The target is a putative secreted protein from hard ticks (Ixodidae).

Target sequence: MRRQRLSLHLLLLNFLTEHLDGEVQKCKELLPDLSGKKDKVAAVGLRYGLRCAREVDPDISIPDIRERRCKTNDPQDFPRKFYQCWNRLLDTDELLTRVGFSGEELESFRAAAKCVNNVIEKTFDEQ

Starting nanobody sequence: QVQLQESGGGLVQAGGSLRLSCAASGSLSSGTILDWDRQAPGKQRELVATIYDAEYIFYADSVKGRFTISRDNAKNTVYLQMNSLKPEDTAVYYCNADAYGSGGPHVDYWGQGTQVTVSS

A model of the two together, with the target as the first chain:
Amino acid sequence: MRRQRLSLHLLLLNFLTEHLDGEVQKCKELLPDLSGKKDKVAAVGLRYGLRCAREVDPDISIPDIRERRCKTNDPQDFPRKFYQCWNRLLDTDELLTRVGFSGEELESFRAAAKCVNNVIEKTFDEQ
Amino acid sequence: QVQLQESGGGLVQAGGSLRLSCAASGSLSSGTILDWDRQAPGKQRELVATIYDAEYIFYADSVKGRFTISRDNAKNTVYLQMNSLKPEDTAVYYCNADAYGSGGPHVDYWGQGTQVTVSS
């Protein structure tokens, strides 16, 4: 049985899809066209997903990342910290450029990530 | 400190094959992501292939179906089998290890590169 890959666009949207479905469309519309780019978004998703998750829990597994990125009452505040890390990493554009995304696509990912992070931060501040 | 050393580059005619190797001089954690990147003159470095474990392997569109990445964990070595080479594959090929120690910061290791030149 094949495990579902960590993909950049899915990781960015998963929290909103799970908890804030009314907000997801406006952030999703900021993503670039990803037709034919599944391997690129999976390569970025793996790299940033592991890097950001290990900042919170150095021994974390990929299945745990999938579970905890949407867990609003996580004892280590994983969703908030995880998505804050994503925003920080996307500002560098190092990996997205290496995998072949254009400058316009990079700016689109940055806008989508900022959109998601703003919604998530507001949600956690209101709790 | 980990050092990465690439080998196996050279001059080859279009349609030919090469096998690149990258050996690590120190221990890498099992959670290390291994890449091959390349950089042609006047171009930015691009990711060619990535391997995390036997079931998580990715290729750039330009090389998919022609290149195969593999790793031998017992030897701390990653390989790139390059078949059906084209002149546009001409570049310096770099090995990269994306390692993250327990409780520590992310660490990137890069090799010095090996030249691959594909003549028409």
């Amino acid at each position: 049985m094949r495990r579902q890959r960590l993909s950049l666009h899915l990781l960015l949207l998963n929290f909103l899809t799970e908890h804030l479905d009314g907000e997801v469309q406006k952030c999703k519309e900021l993503l670039p066209d990803l037709s034919g780019k599944k391997d690129k978004v999976a390569a970025v998703g793996l790299r940033y997903g592991l890097r950001c998750a290990r900042e919170v829990d150095p021994d974390i597994s990929i299945p745990d990342i999938r579970e905890r990125r949407c867990k609003t009452n996580d004892p280590q505040d994983f969703p908030r910290k995880f998505y804050q890390c994503w925003n920080r990493l996307l500002d560098t554009d190092e990996l997205l450029t290496r995998v072949g995304f254009s400058g316009e696509e990079l700016e689109s990912f940055r806008a989508a990530a900022k959109c998601v992070n703003n919604v998530i931060e507001k949600t956690f501040d209101e709790q | 400190q980990v050092q990465l050393q690439e080998s196996g580059g050279g001059l080859v005619q279009a349609g030919g094959s090469l096998r690149l190797s990258c050996a690590a001089s120190g221990s890498l954690s099992s959670g290390t992501i291994l890449d091959w990147d390349r950089q042609a003159p006047g171009k930015q470095r691009e990711l060619v292939a990535t391997i995390y474990d036997a079931e998580y392997i990715f290729y750039a569109d330009s090389v998919k179906g022609r290149f195969t990445i593999s790793r031998d964990n017992a030897k701390n070595t990653v390989y790139l089998q390059m078949n059906s080479l084209k002149p546009e594959d001409t570049a310096v090929y770099y090995c990269n290890a994306d390692a993250y120690g327990s409780g520590g910061p992310h660490v990137d290791y890069w090799g010095q590169g090996t030249q691959v030149t594909v003549s028409s």

All structures and changes in binding described here are computed predictions, and none has been checked by experiment.

The first variant, D35S with Y52L, is predicted to bind more tightly than the starting design. In the binder's CDR1, Asp35 forms salt bridges with target Arg47 and Arg98, whereas serine makes only a hydrogen bond to Arg47. In CDR2, Tyr52 lies against target Leu46, Leu50 and Ile62, and the smaller leucine keeps only Leu46. These reduced contacts do not explain the gain, and the pair cannot show which edit is responsible. Both are carried forward.

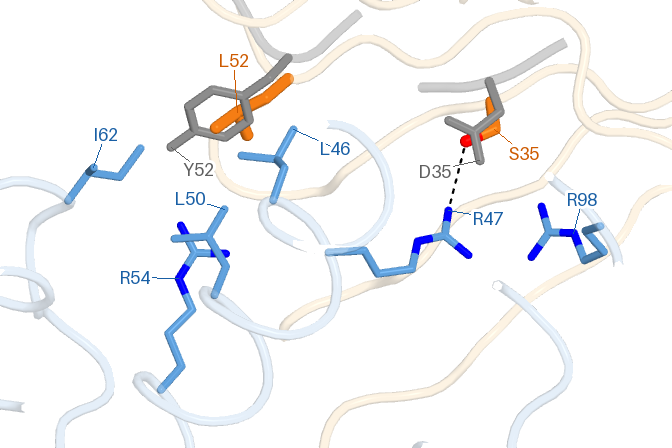
Y52L and D35S beside target Leu46, Arg47, Leu50, Ile62 and Arg98, with old side chains in gray, new ones in orange and target residues in blue. Dashes in these pictures mark polar contacts in a single prediction; the description keeps to bonds found in a majority of the models.

When L52V is introduced into the best design so far, predicted binding is greatly weakened. Valine touches target Leu50 as well as Leu46, but binder Ile33 and Phe58 both lose their hold on Leu46, and Phe58 shifts from target Ala42 toward Asp39. A side chain that branches next to the backbone may disturb the surrounding hydrophobic packing. Leucine stays.

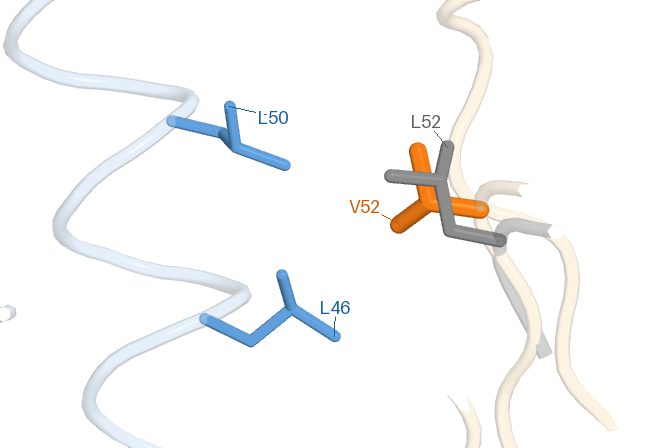
L52V with target Leu46 and Leu50.

Think of I33L with D98T as a large downgrade to modelled binding. Binder Ile33 spans target Leu46, Arg47 and Leu50, while leucine misses Leu50, and binder Leu52 moves from Leu46 to Leu50. In CDR3, threonine replaces the salt bridges from Asp98 to target Arg47 and Arg51 with a hydrogen bond to Arg47. Either the rearranged packing or the lost charge could be costly, despite a new bridge from binder Asp108 to Arg47.

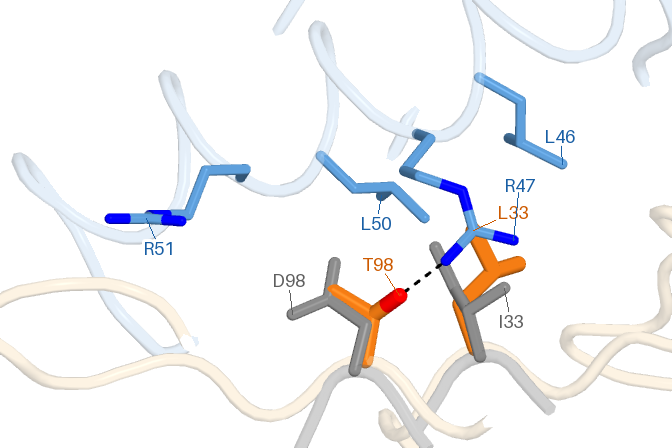
I33L and D98T among target Leu46, Arg47, Leu50 and Arg51.

With F58N and D98E, the binder appears in the model to hold the target about as tightly as the best design so far. Binder Phe58 rests on target Ala42, Ala43 and Leu46; asparagine keeps Ala43 and hydrogen bonds to the backbone of target Asp39. Glutamate at binder position 98 retains the bridge to target Arg47 but not Arg51, and binder Ile33 loses Leu46. The edits may each be harmless or may offset one another, and neither is kept.

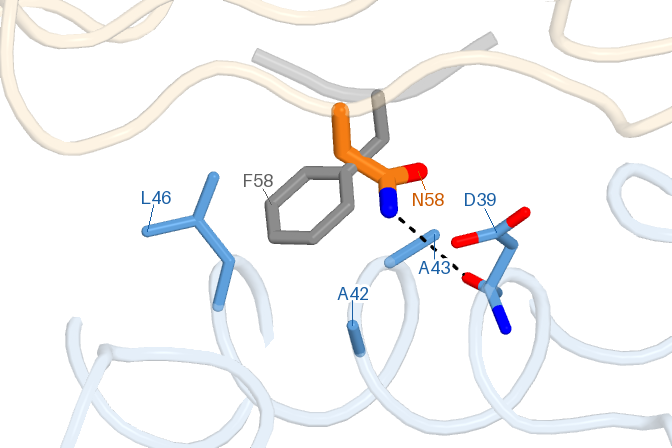
F58N beside target Asp39, Ala42, Ala43 and Leu46.

Versus the best design so far, the L52I variant is expected to be a much weaker binder. Like valine, isoleucine reaches target Leu46 and Leu50 while binder Ile33 and Phe58 come away from Leu46. Isoleucine and leucine are the same size, so the likely problem is where the side chain branches.

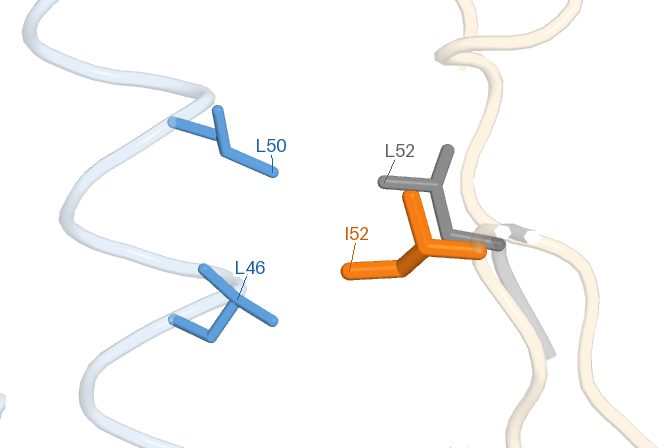
L52I with target Leu46 and Leu50.

The variant combining S35D and Y56I is predicted to bind far less tightly than the best design so far. Aspartate restores the salt bridges to target Arg47 and Arg98. In CDR2, the ring of Tyr56 covers target Leu46 and Ile62, whereas isoleucine only grazes Leu46. Losing that broad hydrophobic contact is a plausible cost, although this pair does not separate it from the added charge.

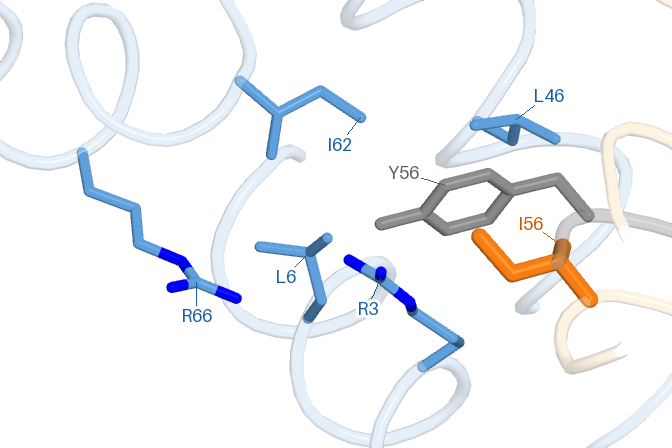
Y56I near target Arg3, Leu6, Leu46, Ile62 and Arg66.

When G31N and N96Y are introduced into the best design so far, computed binding is weakened. Position 31 in CDR1 keeps its backbone hydrogen bond to target Arg54. In CDR3, Asn96 hydrogen bonds to target Arg47; tyrosine instead leans on that arginine and bonds to target Arg51. Binder Glu55 also gains a salt bridge to target Arg3, so the contacts offer no clear reason for the decline.

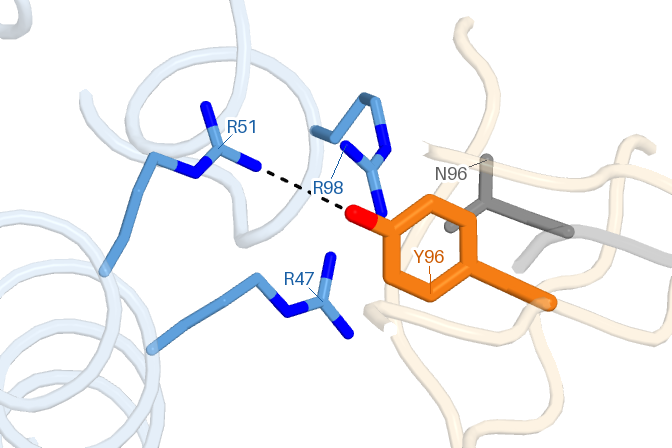
N96Y among target Arg47, Arg51 and Arg98.

Think of D98V as a downgrade to predicted binding. Valine lies against target Arg51 but cannot form the salt bridges that binder Asp98 makes with it and with target Arg47. Because this edit comes alone, it suggests that a negative charge here is useful against the two arginines.

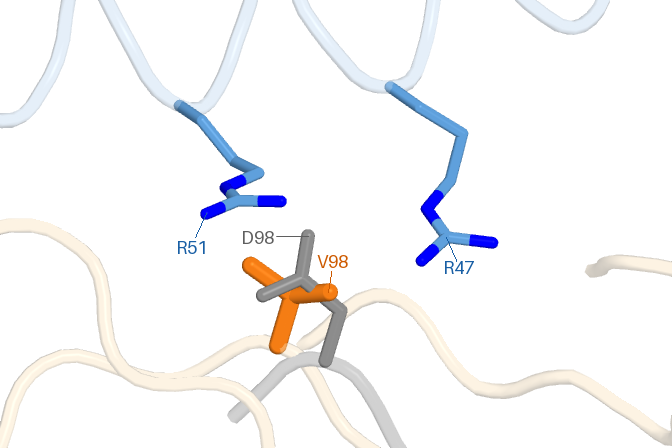
D98V with target Arg47 and Arg51.

With G31A and Y56T, the modelled binder appears to hold the target much less tightly. Alanine preserves the backbone hydrogen bond to target Arg54. Threonine still touches target Leu46 but, unlike binder Tyr56, does not reach target Ile62. Both shorter replacements for this tyrosine lose Ile62 and accompany large drops, which suggests its reach matters, though neither comes alone.

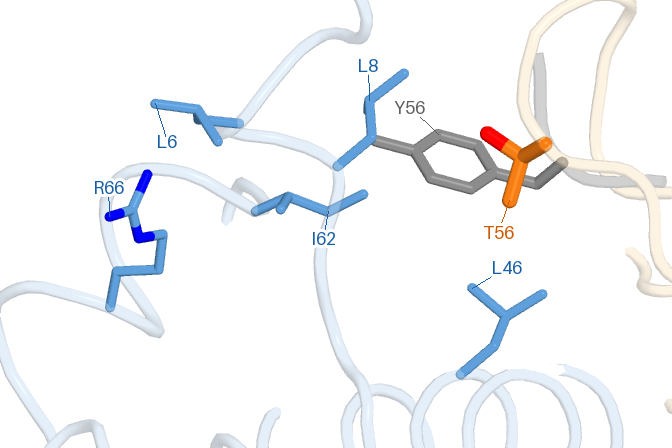
Y56T near target Leu6, Leu8, Leu46, Ile62 and Arg66.

Versus the best design so far, the variant with G31V and N96S is predicted to be the weaker binder. Valine loses the backbone hydrogen bond from binder Gly31 to target Arg54 and finds no lasting contact in its place. Serine gives up the bond from binder Asn96 to target Arg47 and only brushes target Arg98. Either lost bond could account for the result.

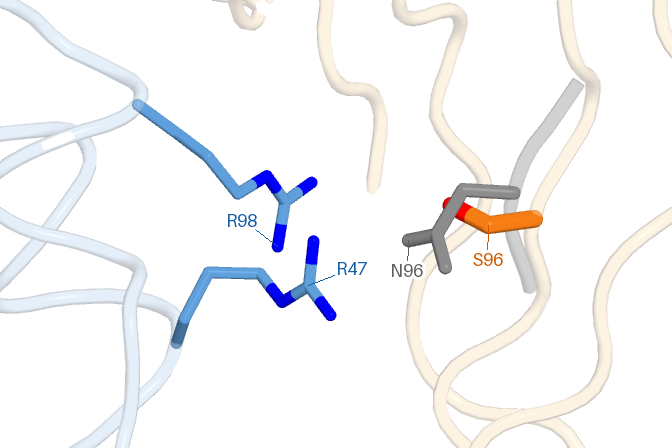
N96S with target Arg47 and Arg98.

The variant carrying L52Q and F58Y is computed to bind far less tightly than the best design so far. Polar glutamine sits against target Leu50 instead of Leu46. Tyrosine meets target Asp39 and Ala43, giving up the contacts that binder Phe58 has with Ala42 and Leu46. Binder Ile33 loses Leu46 too, so poorer coverage of that hydrophobic side chain may contribute.

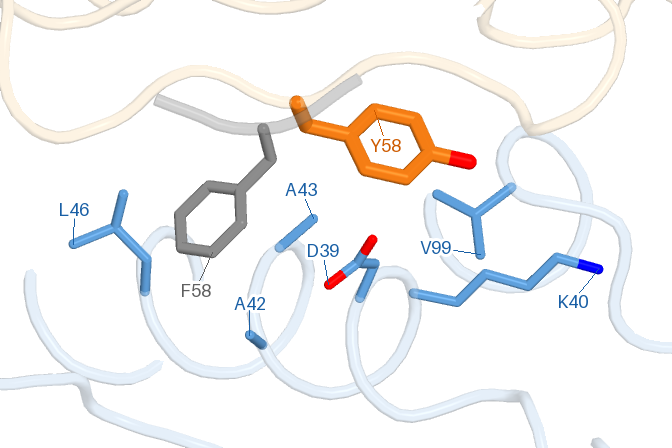
F58Y beside target Asp39, Ala42, Ala43, Leu46 and Val99.

When F58Y and D108F are introduced together, predicted binding is weakened. Tyrosine again trades target Ala42 and Leu46 for Asp39, and binder Ile33 again loses Leu46. In CDR3, Asp108 is only just within reach of target Arg47 and Arg51, and phenylalanine merely skims Arg47. The repeated shift implicates tyrosine, but removing a negative charge near the arginines may also matter.

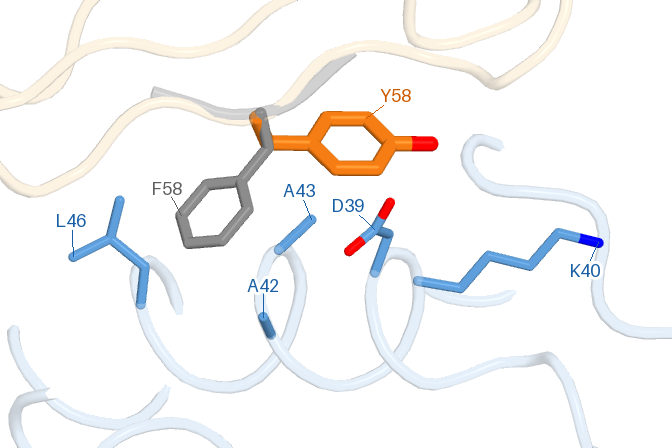
F58Y beside target Asp39, Lys40, Ala42, Ala43 and Leu46.

Think of F58I as an upgrade to predicted binding. Isoleucine keeps target Ala42 and Ala43, adds Asp39 and lets go of Leu46. Unlike in the asparagine and tyrosine variants, binder Ile33 stays on Leu46. A compact aliphatic side chain may fit the alanine surface of this target helix better than a ring does. The edit joins D35S and Y52L in the best design so far.

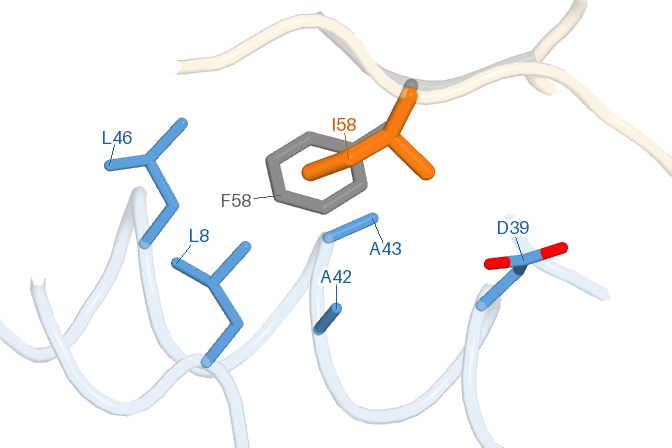
F58I among target Leu8, Asp39, Ala42, Ala43 and Leu46.

With Y100F, the binder appears in the prediction to bind about as tightly as the best design so far. In CDR3, Tyr100 lies against target Arg54 and Pro58 and hydrogen bonds to the Arg54 backbone. Phenylalanine keeps only the packing against Arg54, which suggests that the hydroxyl and the Pro58 contact add little. Tyrosine is retained.

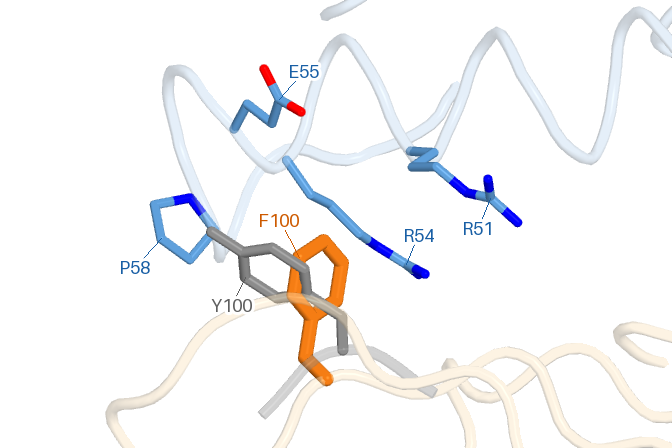
Y100F near target Arg51, Arg54, Glu55 and Pro58.

Versus the best design so far, the S35D variant is expected to be the weaker binder. It exchanges serine's hydrogen bond to target Arg47 for salt bridges to target Arg47 and Arg98, so the contacts alone would suggest a gain. Burying another carboxylate near binder Asp37 and Asp98 may cost more than the bridges return. This isolated reversal supports keeping serine, and the larger drop when it is paired with Y56I suggests that losing binder Tyr56 carries its own penalty.

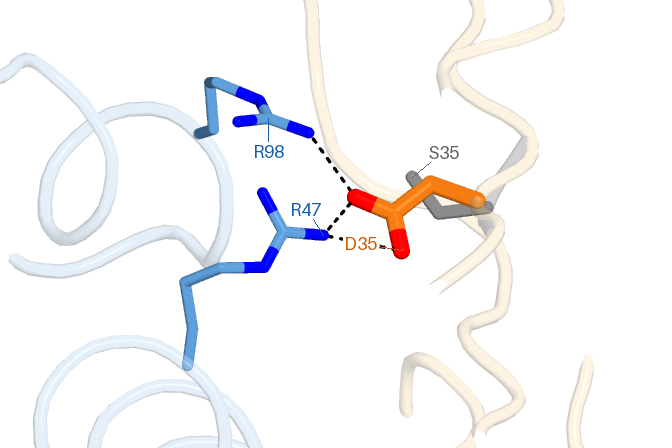
S35D with target Arg47 and Arg98.

The G31D variant is predicted to bind less tightly than the best design so far. Aspartate keeps the backbone hydrogen bond to target Arg54 and adds packing and a salt bridge there, so the contacts do not explain the loss. Every variant that replaces binder Gly31 fares worse, perhaps because glycine allows a loop shape that side chains strain, although only this one changes it alone.

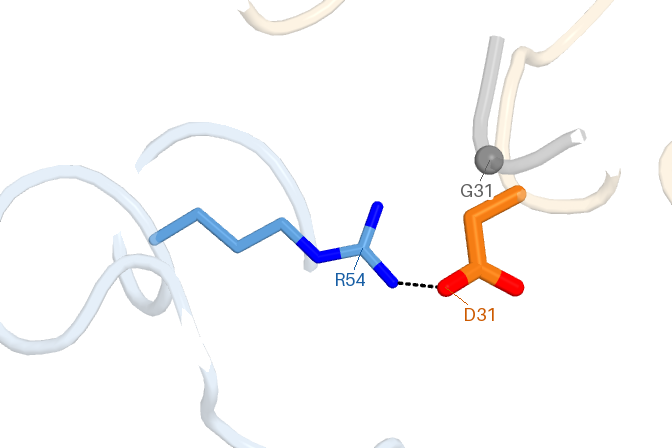
G31D with target Arg54.

The best design overall carries D35S, Y52L and F58I. It is predicted to bind far better than the starting nanobody, with moderate confidence in the modelled interface.

Final sequence: QVQLQESGGGLVQAGGSLRLSCAASGSLSSGTILSWDRQAPGKQRELVATILDAEYIIYADSVKGRFTISRDNAKNTVYLQMNSLKPEDTAVYYCNADAYGSGGPHVDYWGQGTQVTVSS

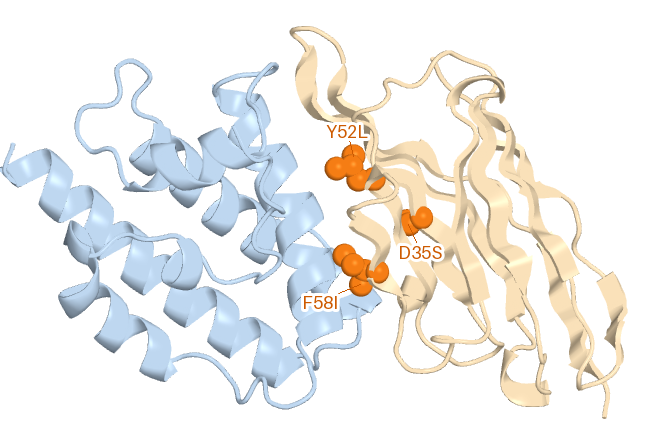
The final complex, with the target in pale blue, the binder in pale orange and the side chains changed by D35S, Y52L and F58I as orange spheres.

The predictions favor a binder that covers the hydrophobic patch around target Leu46 with Ile33, Leu52 and the long aromatic Tyr56, and sets compact Ile58 against target Ala42 and Ala43. For target Arg47 and Arg51, they favor an acid at binder position 98, with neutral hydrogen bonding from Ser35 and Asn96. At target Arg54, they favor binder Gly31 and accept either tyrosine or phenylalanine at position 100. The binder's framework supplies further contacts that no edit probes: Asp37, Leu47 and Trp110 meet target Arg98, and Lys64 pairs with target Asp39. On the binder, the predictions argue against beta-branched residues at 52, aspartate at 31 or 35 and an uncharged residue at 98, and less directly against shortening 56 or placing tyrosine at 58. On this arginine-rich surface, an extra salt bridge is not enough reason to expect tighter binding.